# Nanobody variants against adenosylcobinamide kinase

The target was a bacterial adenosylcobinamide kinase, an enzyme of vitamin B12 biosynthesis, and the binder was a nanobody. All structures were computed, so every effect on binding is a prediction, not a measurement.

Target sequence: MLAFVIGGIKSGKTKFALKKAEELNNSKLYYIATARVVDEEMKDRIERHKRERGEKWITIEEPIEVDGVLKKIPIGSVIIIDCLTTWLTNLLIENYDVEEKTNKLLDILLKIKTDLDLFLISNEVGLGIIPDNPLARKFIDLSGNLHQEVAQIADEVYFILCGCEIKLK

Starting nanobody: EVQLQESGGGLVQAGGSLRLSCAASGRSFLNLFMGWFRQAPGKEREFVAEIIPKNGNTYYADSVKGRFTISRDNAKNTVYLQMNSLKPEDTAVYYCAASNPDEGLEYYWGQGTQVTVSS

Modelled complex:
């Protein structure tokens, strides 16, 4: 099963995904974190969040090669990927081919969604006021296209607003 | 969480040059998109230039291409705007801006630095 969980900043989407994943009562829980450590404050924040999730979650820090990590996770596992917009930012910052990377991710997700329970988390960034600058427009276009493609292959789609879910699909 | 401090503004004759600096503090700018905007009296804030500090990729408004150059010093967590061939229409308050799309599309803004180009 593939669920796509999207919402604004501080919408409660991560808490929602964790709750849904834990309700499956599976002992094989994987959390793929896409955030990069670039300073001590980010490192401390990441370690605090890891401790708060507890020992039942296996945390994998992978800012780029998410498809490669997914290939190695056992059948019957529960997976959270947190998050796609951070992943896209990493691809842009490191000059990866975004189309190539997103196509590889979509291919593996479609393959494994019948064997695993996956929760993909992303930020909705296109509903607000859009600055008139090239990078913001590029990011909105890239994330919007990826979100549409993920939603097409997902079994369930949730929009999280104020800690409340709206099931879109 | 990131604070931005601009410097280098001032009064300059048309055809002259200025270099603006923006020091970021509170966090590394390597995961941020950094840029410059400007606002002339009675006008909306407009985009000038931006850079991805990690890879050095740059983007410019058409009105400044060939005259302005954005750059960075990653060790100092600082971006620069070199402004050459200045015109009276470049007169504005220049704002440093930082963003991370994951944290929303809103920018962290500096307080601004005045650039005045006299004829």
């Amino acid at each position: 099963m593939l669920a796509f969980v999207i919402g604004g900043i501080k919408s409660g989407k991560t808490k929602f995904a964790l709750k849904k994943a834990e309700e499956l009562n599976n002992s094989k829980l994987y959390y793929i974190a896409t955030a990069r450590v670039v300073d001590e404050e980010m490192k401390d924040r990441i370690e605090r969040h890891k401790r708060e999730r507890g020992e039942k979650w296996i945390t994998i820090e992978e800012p780029i090669e998410v498809d490669g990590v997914l290939k190695k996770i056992p059948i019957g596992s529960v997976i959270i990927i947190d998050c796609l917009t951070t992943w896209l930012t990493n691809l842009l910052i490191e000059n990866y081919d975004v189309e190539e990377k997103t196509n590889k991710l979509l291919d593996i997700l479609l393959k494994i969604k019948t064997d695993l329970d996956l929760f993909l988390i992303s930020n909705e960034v296109g509903l607000g006021i859009i600055p008139d600058n090239p990078l913001a427009r590029k990011f909105i276009d890239l994330s919007g296209n990826l979100h549409q493609e993920v939603a097409q292959i997902a079994d369930e789609v949730y929009f999280i607003l104020c800690g409340c879910e709206i099931k879109l699909k | 969480e990131v604070q931005l401090q601009e410097s280098g503004g001032g009064l300059v004759q048309a055809g002259g040059s200025l270099r603006l600096s923006c020091a970021a503090s509170g966090r590394s700018f390597l995961n941020l998109f950094m840029g410059w905007f400007r606002q002339a009296p009675g006008k909306e804030r407009e985009f000038v230039a931006e850079i991805i500090p990690k890879n050095g990729n740059t983007y410019y408004a058409d009105s400044v291409k060939g005259r302005f150059t954005i750059s960075r010093d990653n060790a100092k967590n600082t971006v620069y705007l070199q402004m050459n061939s200045l015109k009276p229409e470049d007169t504005a308050v220049y704002y440093c801006a930082a963003s991370n799309p994951d944290e929303g599309l809103e920018y962290y803004w500096g307080q601004g630095t005045q650039v005045t180009v006299s004829s």

The site comprised target residues around Arg36–Arg45, Thr86–Asn95 and Pro131–Ile140, in both helices and loops. Numbering is sequential along each chain and follows no antibody scheme. Each variant was built on and compared with the reference, the best design up to that point.

## N55D

N55D greatly weakened predicted binding. In CDR2, Asn55 had hydrogen-bonded to the backbone of target Leu92 and Ile93, whereas the variant had no reliable docking. Aspartate cannot donate hydrogen bonds as asparagine does, and its charge probably sat badly beside backbone carbonyls.

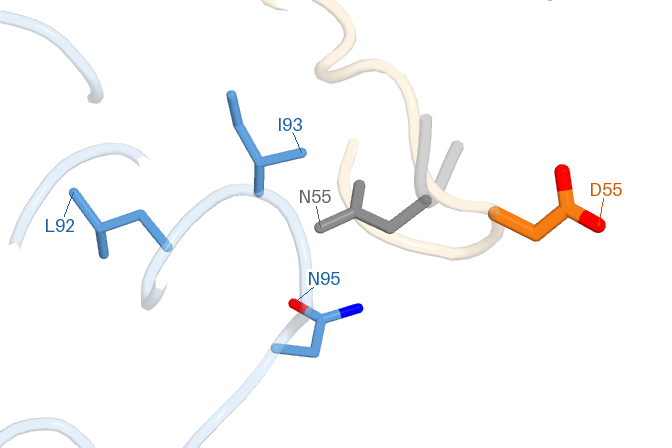
N55D near target Leu92, Ile93 and Asn95, with the old side chain gray, the new one orange and target residues blue. Only one of the repeated predictions is pictured each time, with dashes for its possible hydrogen bonds; the text follows the consensus of the predictions, so the two can differ.

## G26E and F33M

The binder bearing G26E and F33M, both in CDR1, was predicted to fall far short of the reference. Gly26 had grazed target Glu41, and Phe33 had rested on target Leu135. No dependable complex emerged. Either an acid near Glu41 or the loss of the ring could have been responsible.

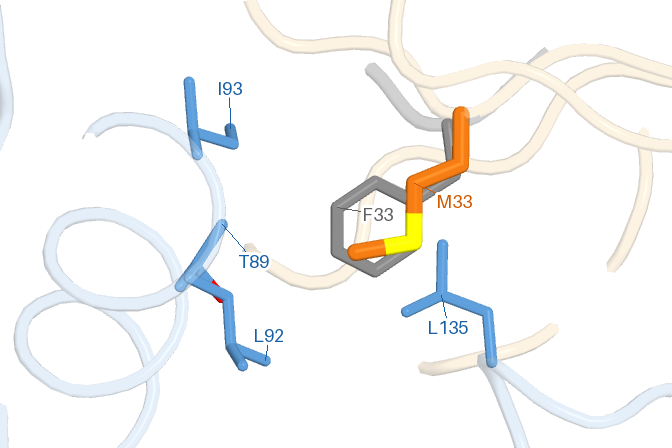
F33M near target Thr89, Leu92, Ile93 and Leu135.

## Y107H

Predicted binding after Y107H was better, and this variant became the reference. The smaller CDR3 ring kept tyrosine's contact with target Pro131 but lost its hydrogen bond to Asn133. Binder Leu105 gained packing against Pro131 and Ala136, while Lys54 stopped packing against Glu94. Histidine may have let the loop settle closer, although the contacts did not fully explain the gain.

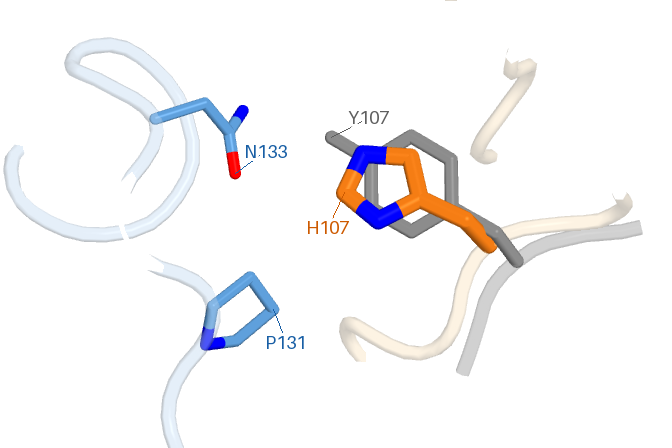
Y107H near target Pro131 and Asn133.

## N31Y and N57I

With N31Y and N57I, the binder was likely tighter according to the prediction, and both swaps were carried forward. Asn31 had hydrogen-bonded to target Arg36 and touched Val38; Tyr31 lay against both and also reached Ile93. Ile57 gave up a hydrogen bond to target Asn95 and only brushed it. Broader ring packing was a plausible benefit, but neither swap was tested alone.

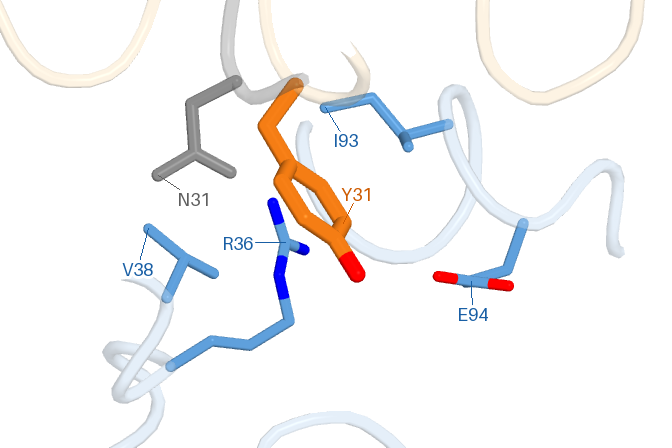
N31Y near target Arg36, Val38, Ile93 and Glu94.

## Y31K and F33I

Y31K with F33I was predicted to destabilize binding severely. Tyr31 had covered target Arg36, Val38 and Ile93, and Phe33 had bridged Ile93 and Leu135. Without these rings, no convincing complex formed. Lysine may have been repelled by Arg36, and isoleucine may have been too short to span the patch.

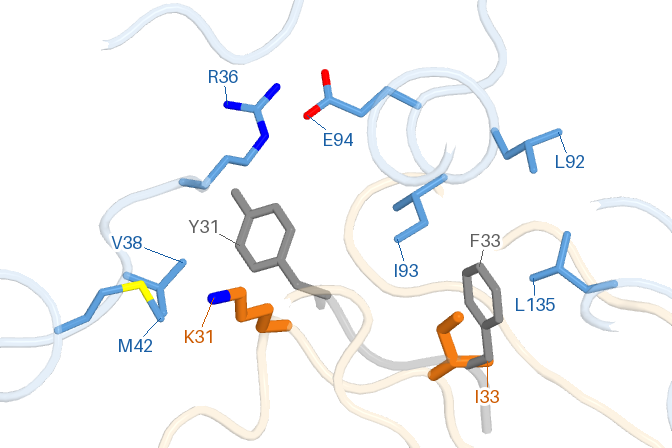
Y31K and F33I near target Arg36, Val38, Ile93 and Leu135.

## D102V and E103K

The CDR3 swaps D102V and E103K weakened predicted binding. Asp102 had touched target Thr86 and Thr89 and hydrogen-bonded to the latter; valine kept only the Thr89 packing. Glu103 had formed a salt bridge with target Arg45, whereas lysine merely grazed Ile9. Binder Phe33 also traded Ile93 for Ala136 and Phe139. The lost polar interactions probably outweighed the new packing.

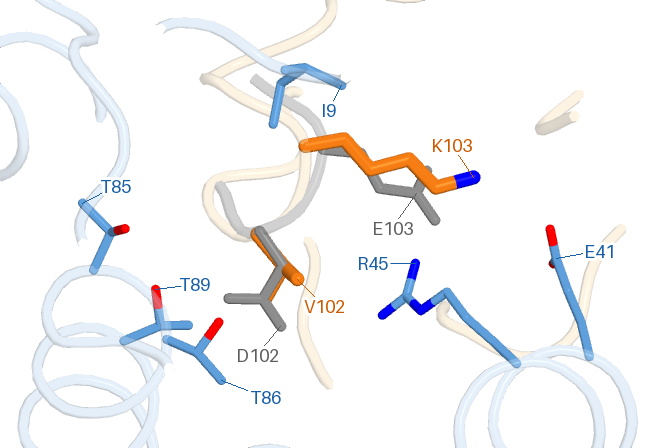
D102V and E103K near target Ile9, Arg45, Thr86 and Thr89.

## F33W and N55D

The binder bearing F33W and N55D performed far below the reference in the prediction. Trp33 kept target Leu135 and reached Leu92 and Phe139, but left Ile93. Asp55 lay against Asn95 without the backbone hydrogen bonds to Leu92 and Ile93. Because N55D had already been very costly alone, tryptophan's own effect remained uncertain.

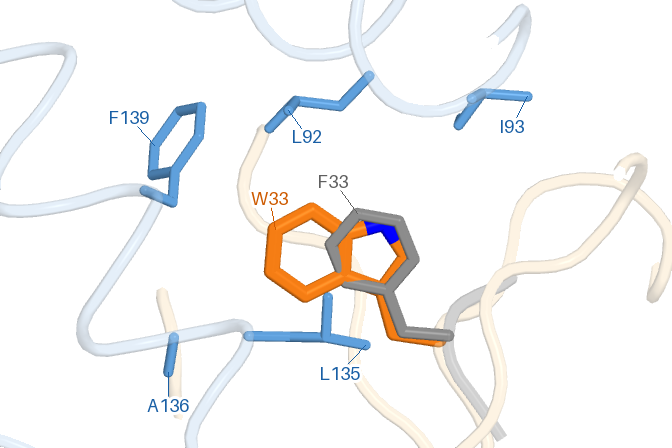
F33W near target Leu92, Ile93, Leu135 and Phe139.

## I57M and Y59R

Predicted binding after I57M and Y59R was much worse. Ile57 had only skimmed target Asn95, while Tyr59 had covered Pro134 and Leu135. The variant could not be placed with confidence. Putting a charge on that nonpolar surface was the likelier cause, though the two CDR2 swaps were not separated.

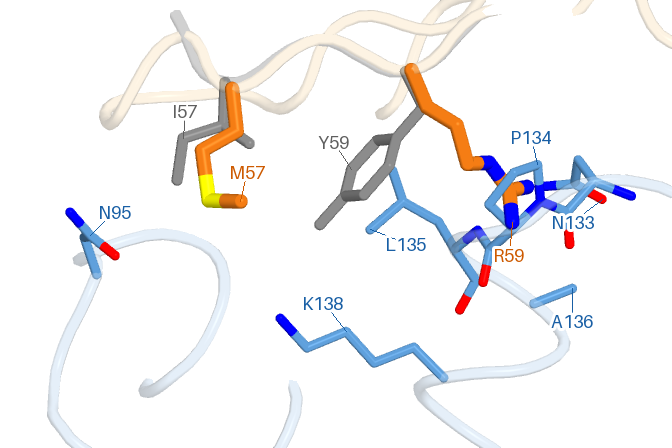
Y59R and I57M, laid onto the earlier design's pose, near target Asn95, Pro134 and Leu135.

## Y59W and D102Y

Y59W with D102Y gave a binder predicted to be tighter, which became the reference. Trp59 covered target Pro134 and Leu135, as tyrosine had. Tyr102 kept aspartate's contacts with Thr86 and Thr89, extended to Arg36, Val38, Met42 and Ile93, and hydrogen-bonded to Asn90 in place of Thr89. It appeared to fill a space that aspartate had left open, with a ring for packing and a hydroxyl for polar contact.

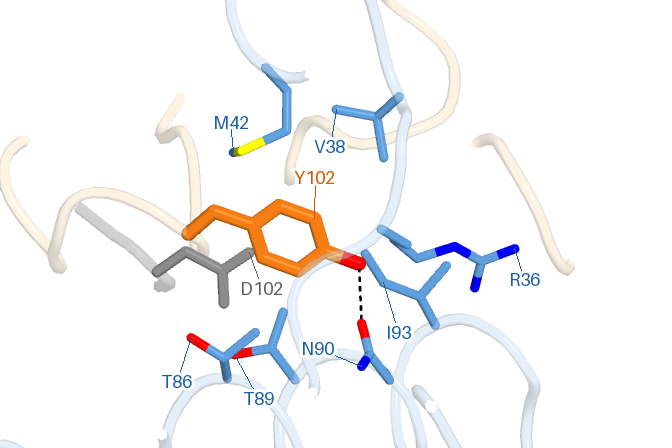
D102Y near target Arg36, Val38, Met42, Thr86, Thr89, Asn90 and Ile93.

## S28Y and I52V

S28Y with I52V was strongly destabilizing for predicted binding. In CDR1, Tyr28 lay on target Val38 and Asp39 but lacked serine's hydrogen bond to the Val38 backbone. In CDR2, the shorter Val52 hardly reached Ile93 and Leu135, on which isoleucine had packed. Binder Glu50 also lost its bond to the Leu135 backbone, suggesting a wider loosening that either swap could have caused.

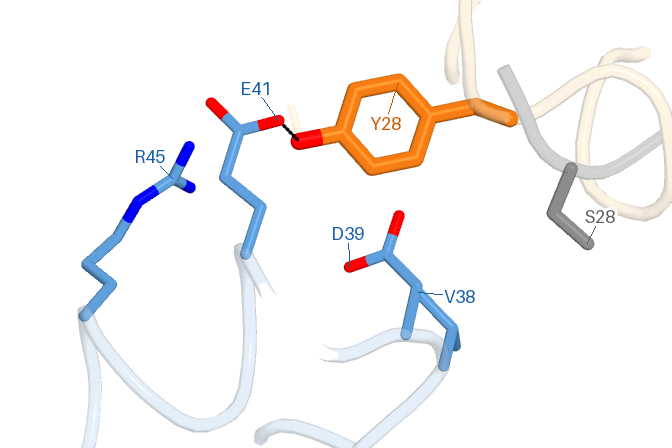
S28Y near target Val38, Asp39, Glu41 and Arg45.

## N55A and Y102D

Together, N55A and Y102D weakened predicted binding. Ala55 lost the backbone hydrogen bonds to target Leu92 and Ile93. Asp102 bonded to Thr86 and Thr89 but gave up tyrosine's broad packing. Binder Arg27 also lost its salt bridges to Asp39 and Glu41. The decline was milder than with either variant carrying Asp55, hinting that charge there had mattered beyond the missing bonds.

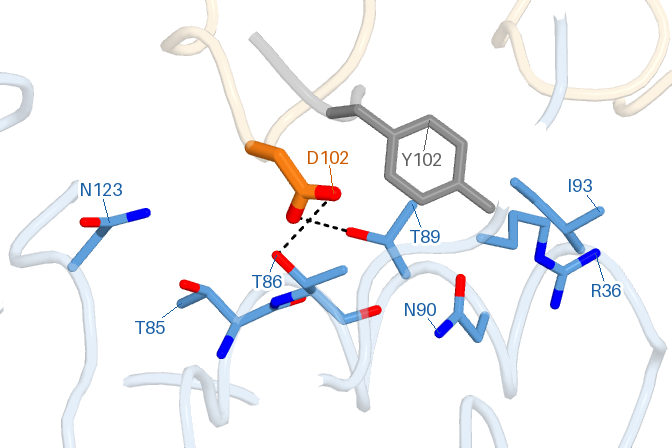
Y102D near target Arg36, Thr86, Thr89, Asn90 and Ile93.

## Y102D

The binder bearing only Y102D underperformed the reference in the prediction. Aspartate touched and hydrogen-bonded to target Thr86 alone, leaving the rest of tyrosine's footprint. Since Trp59 was retained, this reversal isolated a benefit from Tyr102, most likely its reach across the site. Whether Trp59 helped remained unknown.

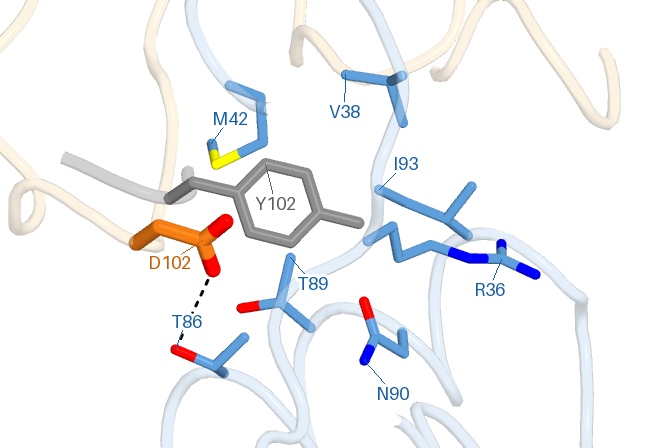
Y102D near target Val38, Met42, Thr86, Asn90 and Ile93.

## I52T and P101L

Predicted binding after I52T and P101L was worse. The smaller, polar Thr52 made no lasting contact where isoleucine had met target Ile93 and Leu135. In CDR3, Leu101 kept proline's contact with Thr89 and added Phe139. As with valine, shortening position 52 probably cost useful packing, though the loss of proline's rigidity may have contributed.

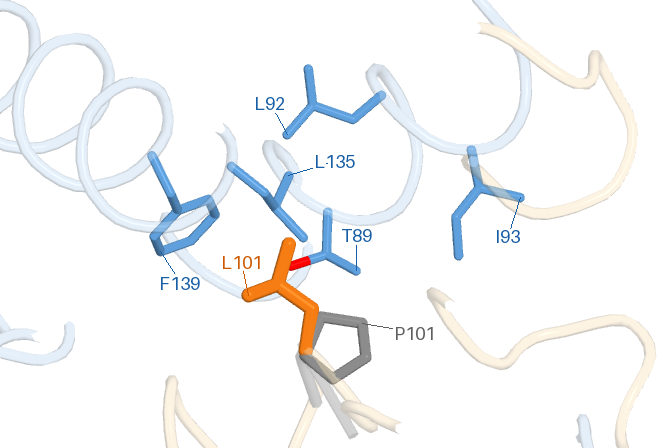
P101L near target Thr89, Ile93, Leu135 and Phe139.

## P101L and L105P

With P101L and L105P, the prediction pointed to a looser binder. Leu101 again reached target Phe139, and its backbone hydrogen-bonded to Thr89. Leu105 had nestled among Pro131, Ala136, Phe139 and Ile140, but proline retained only Ile140. Uncovering that hydrophobic patch plausibly cost more than any gain at position 101.

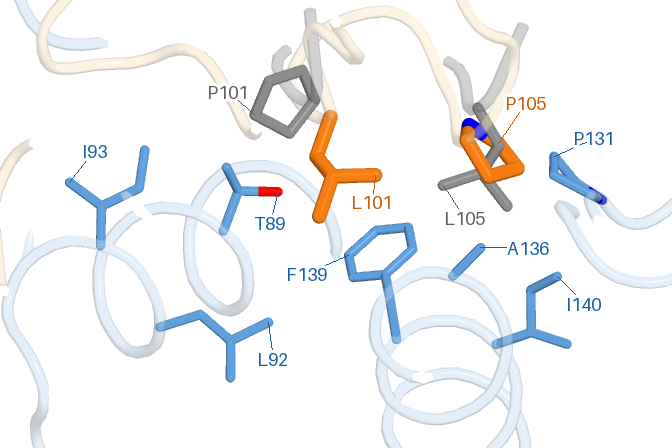
L105P and P101L near target Thr89, Pro131, Ala136, Phe139 and Ile140.

## S99I and L105P

S99I with L105P destabilized predicted binding. Ser99 in CDR3 had made no persistent contact, and isoleucine only brushed target Asn133 and Ala136. Pro105 left the hydrophobic patch except for a light touch on Pro131, and binder Tyr102 lost Arg36 and Val38. This second decline with Pro105 supported a role for leucine, without isolating it.

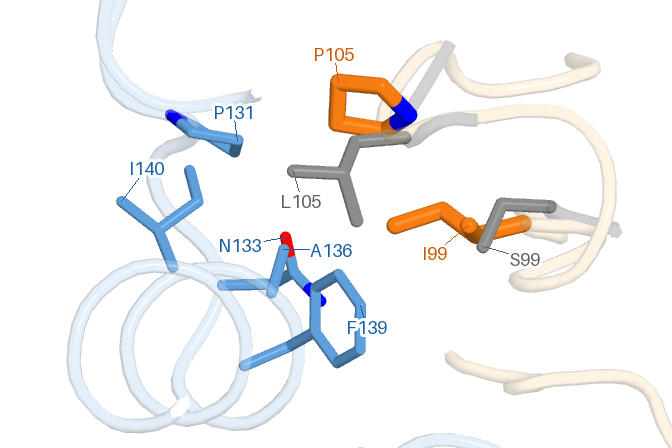
L105P and S99I near target Pro131, Asn133, Ala136, Phe139 and Ile140.

## Y31L and I57V

Y31L with I57V reduced predicted binding. Leu31 kept target Val38 but no longer reached Ile93, and Val57 slipped from packing against Asn95 to grazing it. Binder Tyr102 again lost Arg36 and Val38. Both replacements were smaller, so reduced surface coverage was a reasonable explanation.

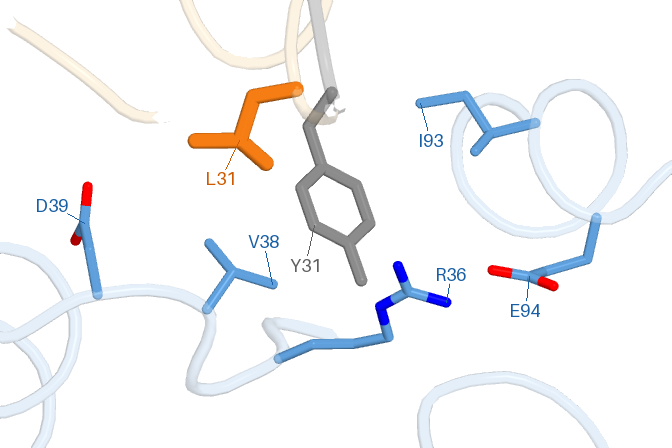
Y31L near target Arg36, Val38 and Ile93.

## E50Y and E103K

The binder bearing E50Y and E103K was predicted to do far worse than the reference. In CDR2, Tyr50 still touched target Asn133 and Leu135 but lacked glutamate's hydrogen bonds to Asn133 and the Leu135 backbone. Lys103 exchanged the Arg45 salt bridge for bridges to Asp39 and Glu41, while binder Arg27 lost its own bridges to those acids. Lysine may therefore have displaced existing interactions, compounding the loss at position 50.

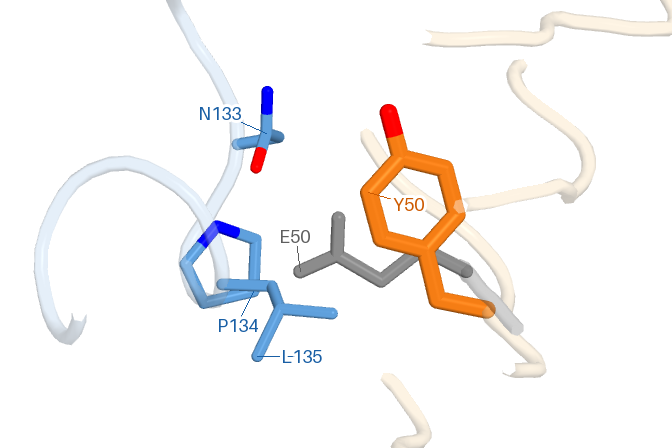
E50Y near target Asn133, Pro134 and Leu135.

## The resulting design

The best design carried N31Y, N57I, Y59W, D102Y and Y107H. It had a confidently modeled interface and was predicted to bind far better than the starting nanobody.

Final nanobody: EVQLQESGGGLVQAGGSLRLSCAASGRSFLYLFMGWFRQAPGKEREFVAEIIPKNGITWYADSVKGRFTISRDNAKNTVYLQMNSLKPEDTAVYYCAASNPYEGLEHYWGQGTQVTVSS

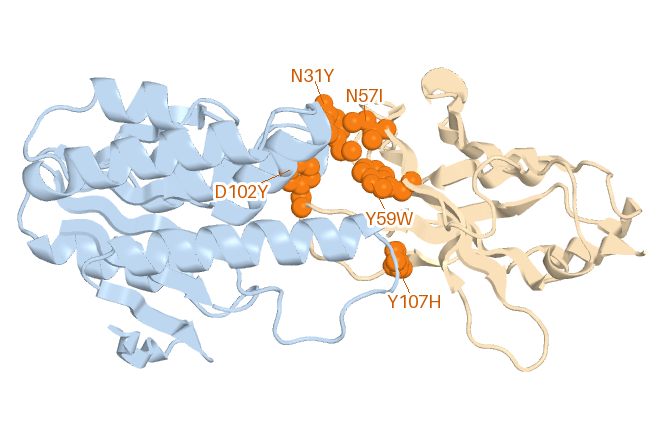
The whole final complex, with the target pale blue, the binder pale orange and side chains that differ from the start as orange spheres.

## What the target wants from a binder

The predictions favored broad nonpolar coverage supported by well-placed hydrogen bonds. The clearest individual preferences were for binder Tyr102, spanning target Val38, Met42, Thr89 and Ile93; asparagine over aspartate at 55, beside the Leu92–Ile93 backbone; and histidine over tyrosine at 107.

Evidence from paired swaps was less certain. It favored aromatic rings at binder positions 31, 33 and 59, over target Val38, Ile93, Pro134 and Leu135. It also favored full-sized aliphatic side chains: Ile52 against Ile93 and Leu135, and Leu105 against Ala136, Phe139 and Ile140. Glu50 supplied hydrogen bonds to Asn133 and the Leu135 backbone, Glu103 paired with Arg45, and Arg27 paired with Asp39 and Glu41. Framework Phe37 and Phe47 packed around Asn133 but were never varied.

The predictions argued most directly against aspartate at binder position 55 or 102. More tentatively, they disfavored positive charges at 31, 59 or 103, shorter side chains at 52, proline at 105, and bulky rings in place of the hydrogen-bonding Ser28 or Glu50.